User: A tyrosine stands out in a run of valines and isoleucines on one strand of my target, the crossover junction endodeoxyribonuclease of Sulfolobus islandicus rod-shaped virus 1. The binder is a nanobody, numbered sequentially.

Target: MNIRQSGKYYEYKTLEILEKNGFKALRIPVSGTGKQALPDLIATKNNTIYPIEVKSTSKDVVTVRNFQIEKLFKFCEIFNFCECHPLVTVYYKKYKIVIVYELSQDVRTKEKIKFKYGINS

Starting nanobody: QVQLVETGGGLVQPGGSLRLSCAASGFSVSNFTMGWARQVPGKGLEWVSRINLIGTTQYQDSVKGRFTISRDNAKSTVYLQMNSLKPEDTAVYYCAKIYDPDGLGNSLWGQGTQVTVSS

Structure prediction before any mutation:
Amino acid sequence: MNIRQSGKYYEYKTLEILEKNGFKALRIPVSGTGKQALPDLIATKNNTIYPIEVKSTSKDVVTVRNFQIEKLFKFCEIFNFCECHPLVTVYYKKYKIVIVYELSQDVRTKEKIKFKYGINS
Amino acid sequence: QVQLVETGGGLVQPGGSLRLSCAASGFSVSNFTMGWARQVPGKGLEWVSRINLIGTTQYQDSVKGRFTISRDNAKSTVYLQMNSLKPEDTAVYYCAKIYDPDGLGNSLWGQGTQVTVSS
Repeated sequence: MNIRQSGKYYEYKTLEILEKNGFKALRIPVSGTGKQALPDLIATKNNTIYPIEVKSTSKDVVTVRNFQIEKLFKFCEIFNFCECHPLVTVYYKKYKIVIVYELSQDVRTKEKIKFKYGINS
Repeated sequence: QVQLVETGGGLVQPGGSLRLSCAASGFSVSNFTMGWARQVPGKGLEWVSRINLIGTTQYQDSVKGRFTISRDNAKSTVYLQMNSLKPEDTAVYYCAKIYDPDGLGNSLWGQGTQVTVSS
């Protein structure tokens, strides 16, 4: 019953999609309630680690604050022996689709980052 | 060393089709969002299409239904199938490895391939 309404539901949905696309992935329990800055998910593929922040929205846009992004980059700092690429995934409820956004270093200087569904902005 | 090389451009009549290829080296195309942008004469660069790590595709409204982005991970190649071409599609087409969530920033670009649609 609660699966459709919780952030946990979208995390599991994202995991399922990642695994179908050749990633190995797992969810970090309690990441959203802990004092440590942990990603919602960790995925791996082709010698790369992907710490992931999962979002969902009923709109065509979601805004993410810097601290939600910075925690992913901080997580990557542990893994100096392989590539680590932070991601934000957004489940757009209106379209029932997950979009994956790769983060570059330059977003770390922004207070807010907007993730939009379309590419005609 | 990371490189993107576009091929498949050329001259085609309105209503025709072309398939662009983007050969990638130095990274796995399946690990990144890849895309196509175009430089229309007299205008700036505009995004055409993207395909992300999980295979989700996005298209500019003006090409939706006519263009299809795809990739072949084994060949390290990204494709743009362009059908029902119009004179307005005339441009230099660039392949990109996309980093920036807002459509700007540090994308890696290829050299481009010319597509000309004219009678």

How are edits judged?

Reply: Each variant is compared with the template, the best design so far. All structures and outcomes come from computation, not from measurement.

User: What do F32Y in CDR1 and L104F in CDR3 do?

Reply: Predicted affinity is essentially unchanged, so the start, which has no reliable pose, remains the template. Binder Y32 rests against target H85, while binder F104 finds no lasting partner.

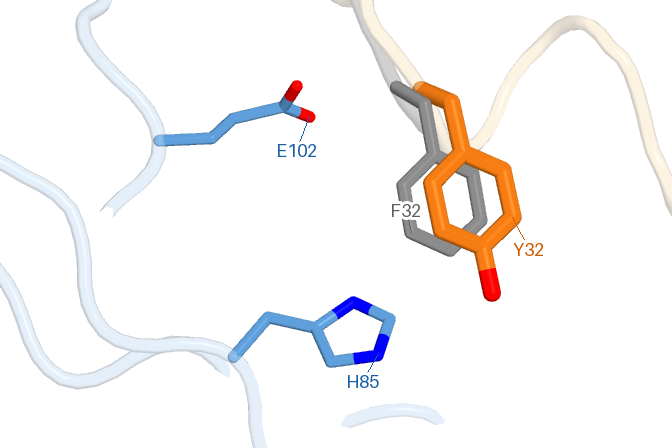
F32Y beside target H85 and E102, with the old side chain gray, the new one orange and target residues blue. These views use one predicted model apiece and draw its polar contacts as dashes; the text counts only contacts that most of the models share.

User: And S30L in CDR1?

Reply: It ties by the score and is dropped. The pose is uncertain with either residue, leaving no contacts to interpret.

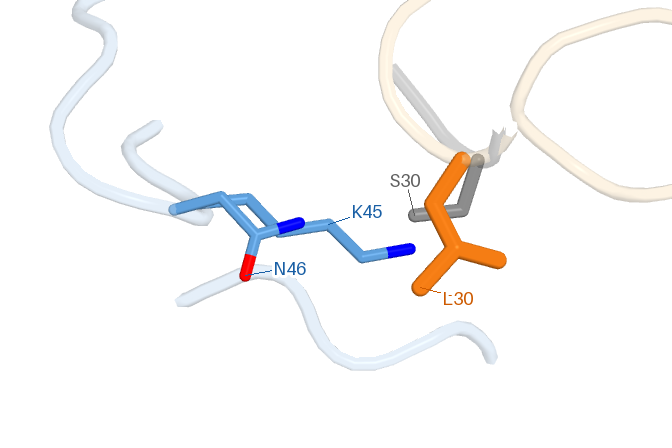
S30L with target K45 and N46.

User: What about N52D in CDR2?

Reply: The modelled interface improves greatly, and this becomes the template. The nanobody now has a defined pose, with its D52 lying against target V100 and hydrogen-bonding to that residue's backbone. A carboxylate accepts hydrogen bonds more strongly than an amide, which may anchor the loop on this strand.

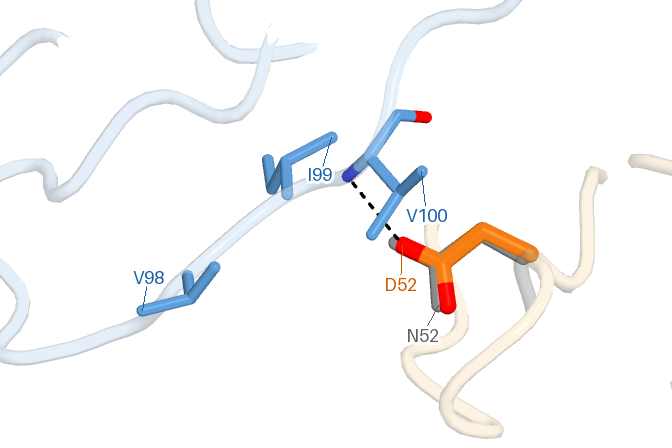
N52D with target V98, I99 and V100.

User: How do Q58W in CDR2 and D100W in CDR3 fare?

Reply: The pair is computed to be unfavorable and is discarded. Binder position 58 keeps target I119 but loses I99. Binder W100, replacing a barely engaged aspartate, gains contacts including target Y101 and F115, yet binder N31 loses hydrogen bonds. Neither tryptophan can be blamed alone.

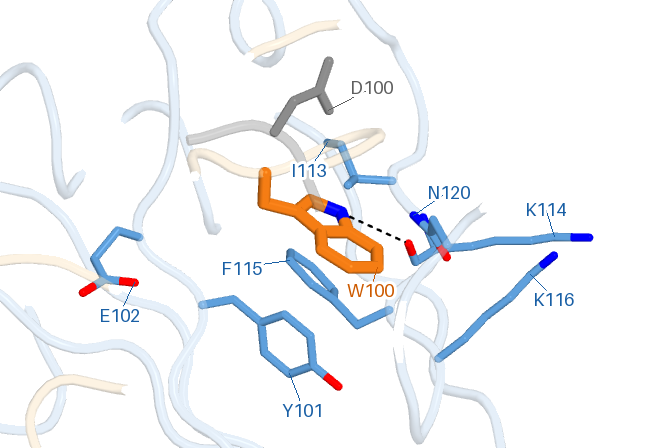
D100W with target Y101, E102, K114, F115 and N120.

User: What about Q58L with P101Y in CDR3?

Reply: Predicted affinity increases, and both edits join the template. Binder L58 keeps target I99 and trades I119 for Y117 and G118. Binder Y101 retains proline's contacts with target V107 and F115, adding L103, I113 and a hydrogen bond to the S104 backbone. Either edit could help by covering nonpolar surface.

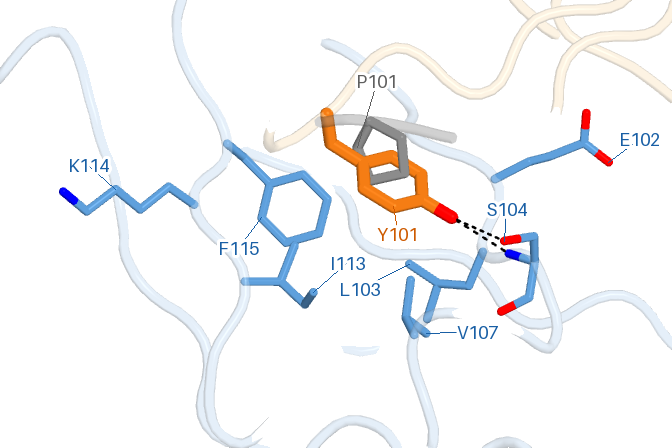
P101Y with target L103, S104, V107, I113 and F115.

User: And L58F?

Reply: This variant is inferior by the score, so leucine stays. The ring meets the same target I99, Y117 and G118, but binder R50 loses its hydrogen bond to the target V100 backbone. The extra bulk may shift the nanobody.

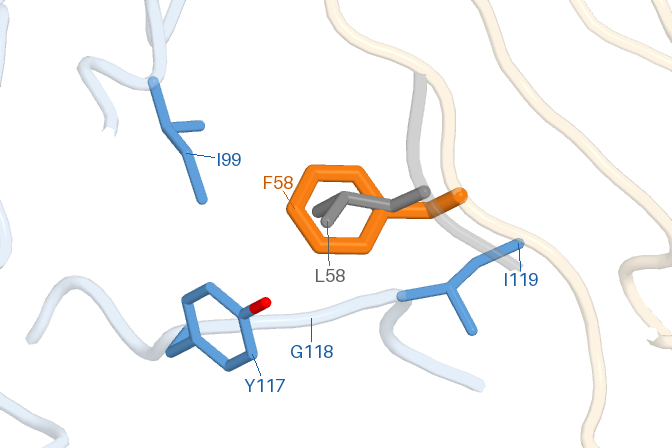
L58F with target I99, Y117, G118 and I119.

User: What does T33Y in CDR1 do?

Reply: The modelled interface deteriorates, and threonine is kept. The backbone of binder T33 hydrogen-bonds to target E102, whereas tyrosine only grazes target I99, V100 and E102. A large side chain probably fits poorly here.

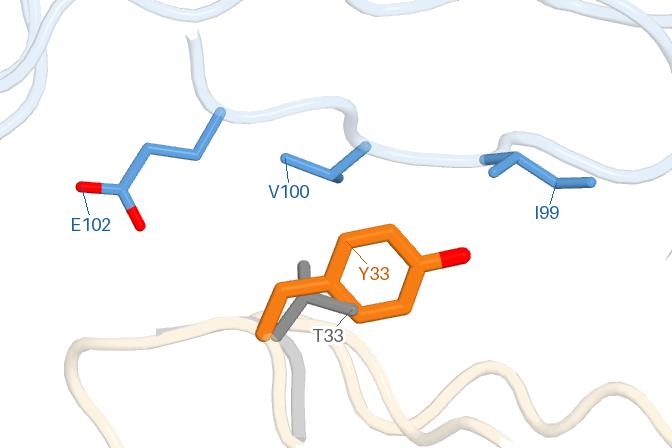
T33Y with target I99, V100 and E102.

User: How about Y101G in the binder?

Reply: Predicted affinity holds about level, and the template keeps tyrosine. Glycine gives up close packing against target L103, V107, I113 and F115 at little apparent cost. The earlier gain may therefore owe more to binder L58, or to removing proline, than to this ring.

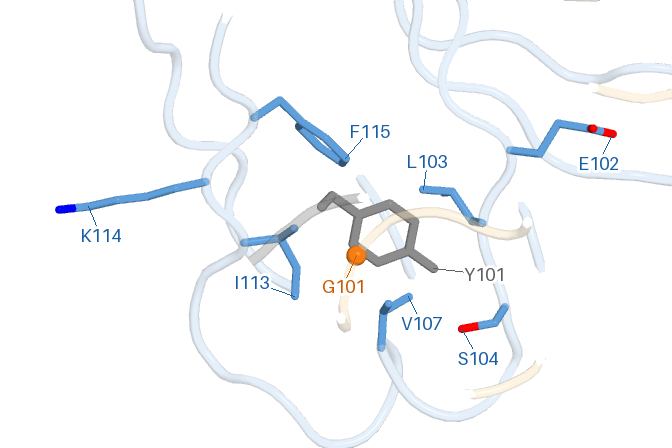
Y101G with target L103, S104, V107, I113 and F115.

User: And I54V in CDR2?

Reply: It is computed to be neutral and is not adopted. Both side chains touch target I17, N21 and V100. Valine exchanges target V98 for L18 and bonds to N21 through its backbone, so either branched residue seems to suit this largely nonpolar patch.

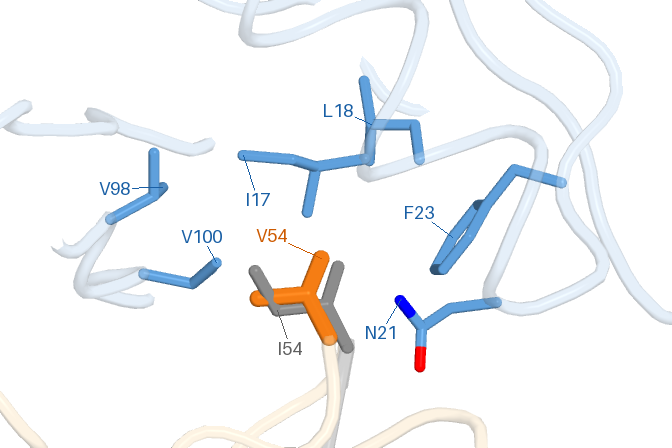
I54V with target I17, L18, N21, V98 and V100.

User: What happens with L104P?

Reply: The score hardly moves, and the template stands. Neither residue holds a stable contact with the target, which may explain the indifference.

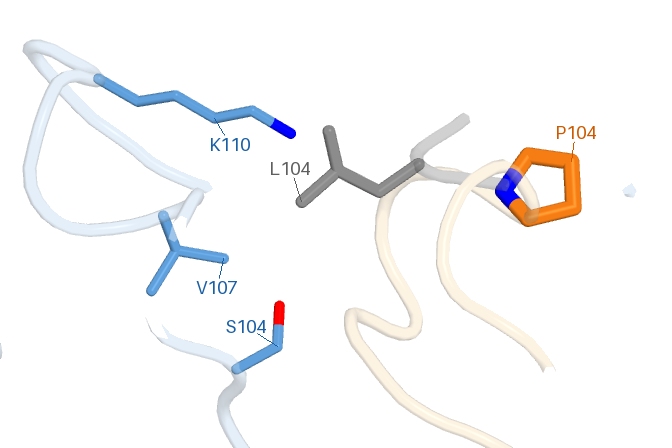
L104P with target S104, V107 and K110.

User: What about N31I in CDR1 with L104S?

Reply: Predicted affinity decreases, so neither is kept. Binder N31 hydrogen-bonds to target N46, T48 and Y50, while isoleucine, lacking a polar side chain, merely leans on Y50. Binder S104 brushes target D106 and K110. The lost bonds are the likelier cause, though the edits are not separated.

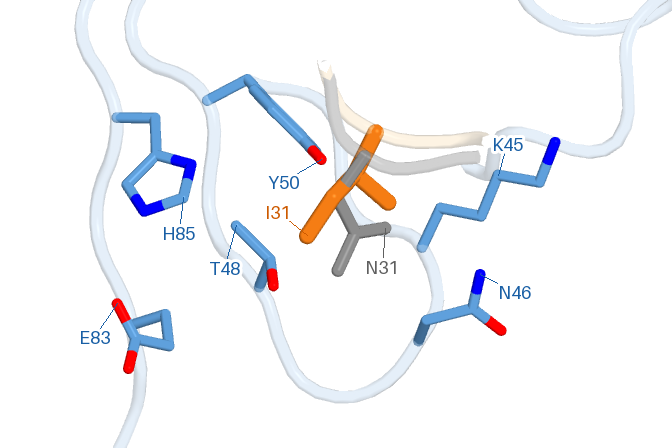
N31I with target N46, T48 and Y50.

User: And N31H with T33K?

Reply: Together they are computed to be unfavorable, leaving the template as it is. Binder H31 still bonds to target N46 but no longer to T48 or Y50, and binder K33 loses the backbone bond to target E102. Either loss could matter.

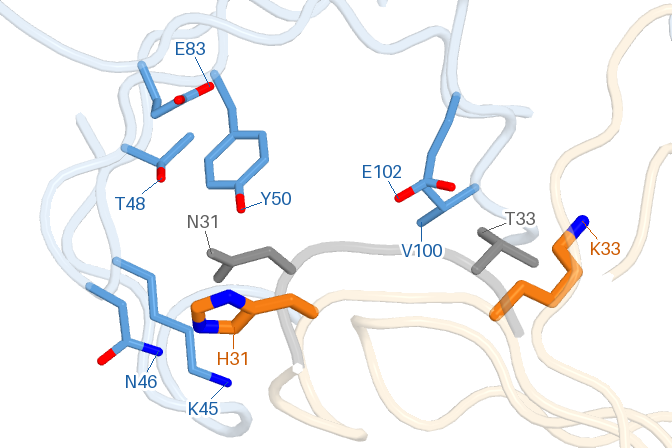
N31H and T33K with target N46, T48, Y50 and E102.

User: How do F32H, I54V and D100F do together?

Reply: The variant is far superior by the score and becomes the template. Binder H32 keeps its packing against target H85 and E102 and adds a hydrogen bond to E102. Binder V54 repeats its earlier contacts. Where aspartate only skims target Y101, binder F100 nestles among target Y101, L103, I113, F115 and S121, pairing its backbone with those of E102 and S104. Since I54V alone is neutral, the other edits probably contribute more, in unknown shares.

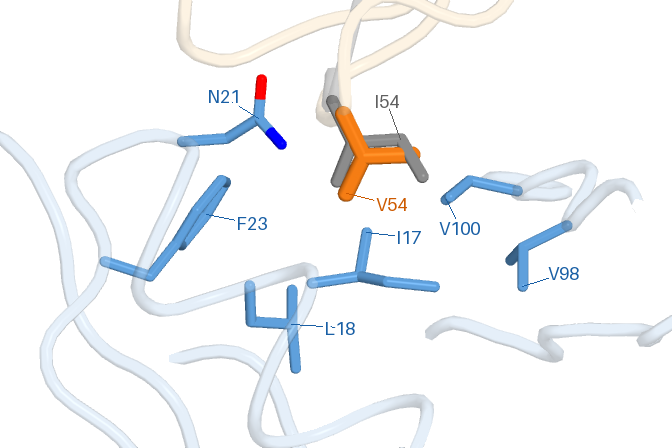
I54V with target I17, L18, N21 and V100.

User: What about F100V with Y101G?

Reply: The modelled interface deteriorates, and both are rejected. Binder V100 preserves the backbone pairing but no longer reaches target L103, I113 or S121, and binder G101 loosens contact with target D106 and V107. Glycine is tolerated in an earlier template, which points tentatively to the missing phenyl ring.

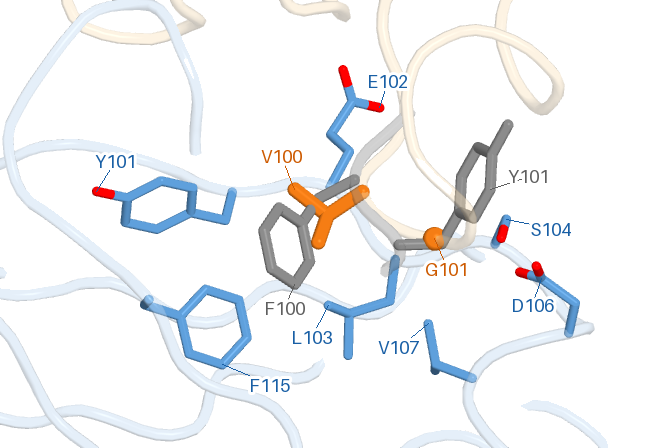
F100V and Y101G with target Y101, L103, D106, V107 and F115.

User: And L53V, V54Q and Y59W in CDR2?

Reply: Predicted affinity decreases sharply, and none is carried forward. The pose changes: binder position 53 leaves target F23, Y50, L87 and V100 for N46. Binder Q54 loses the patch around target I17, and W59 loses tyrosine's faint contact with target I119. Shortening one nonpolar residue and making its neighbor polar may unseat the loop, but no edit is isolated.

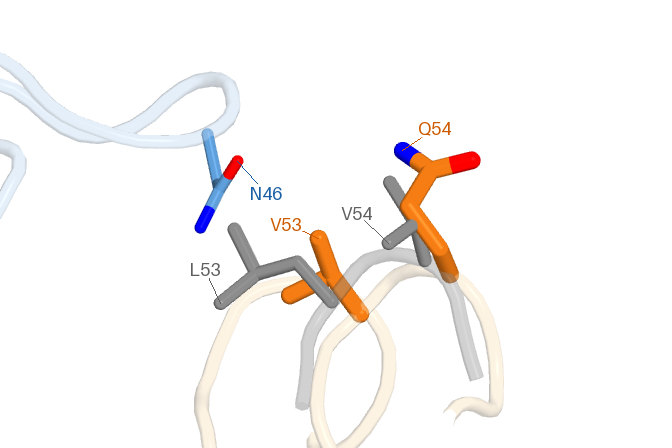
L53V and V54Q with target N46, the old binder laid onto the new pose.

User: Which design is best overall?

Reply: The one carrying F32H, N52D, I54V, Q58L, D100F and P101Y. It is far superior to the start by the score, with a confidently predicted interface.

Its sequence: QVQLVETGGGLVQPGGSLRLSCAASGFSVSNHTMGWARQVPGKGLEWVSRIDLVGTTLYQDSVKGRFTISRDNAKSTVYLQMNSLKPEDTAVYYCAKIYFYDGLGNSLWGQGTQVTVSS

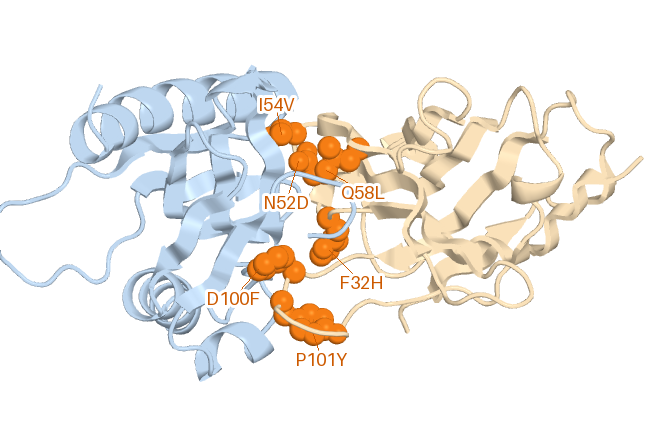
The whole final complex, target pale blue and binder pale orange, with side chains that differ from the start as orange spheres.

User: What does this target want from a binder?

Reply: The predictions favor hydrogen bonds to the target's backbone, surrounded by fitted nonpolar side chains. In CDR2, that means aspartate at 52 against target V100, leucine at 53 near target F23, valine or isoleucine at 54 by the helix, and leucine at 58 over target I99. In CDR3, they favor phenylalanine at 100 among target Y101, L103, I113 and F115, while binder positions 101 and 104 appear more tolerant. CDR1 does best with polar residues: asparagine at 31 for target N46, T48 and Y50, with histidine at 32 and threonine at 33 near target E102.

They disfavor aromatic bulk at binder positions 33 and 58. On the weaker evidence of combined edits, they also argue against replacing binder N31, shrinking L53 or F100, or making position 54 polar.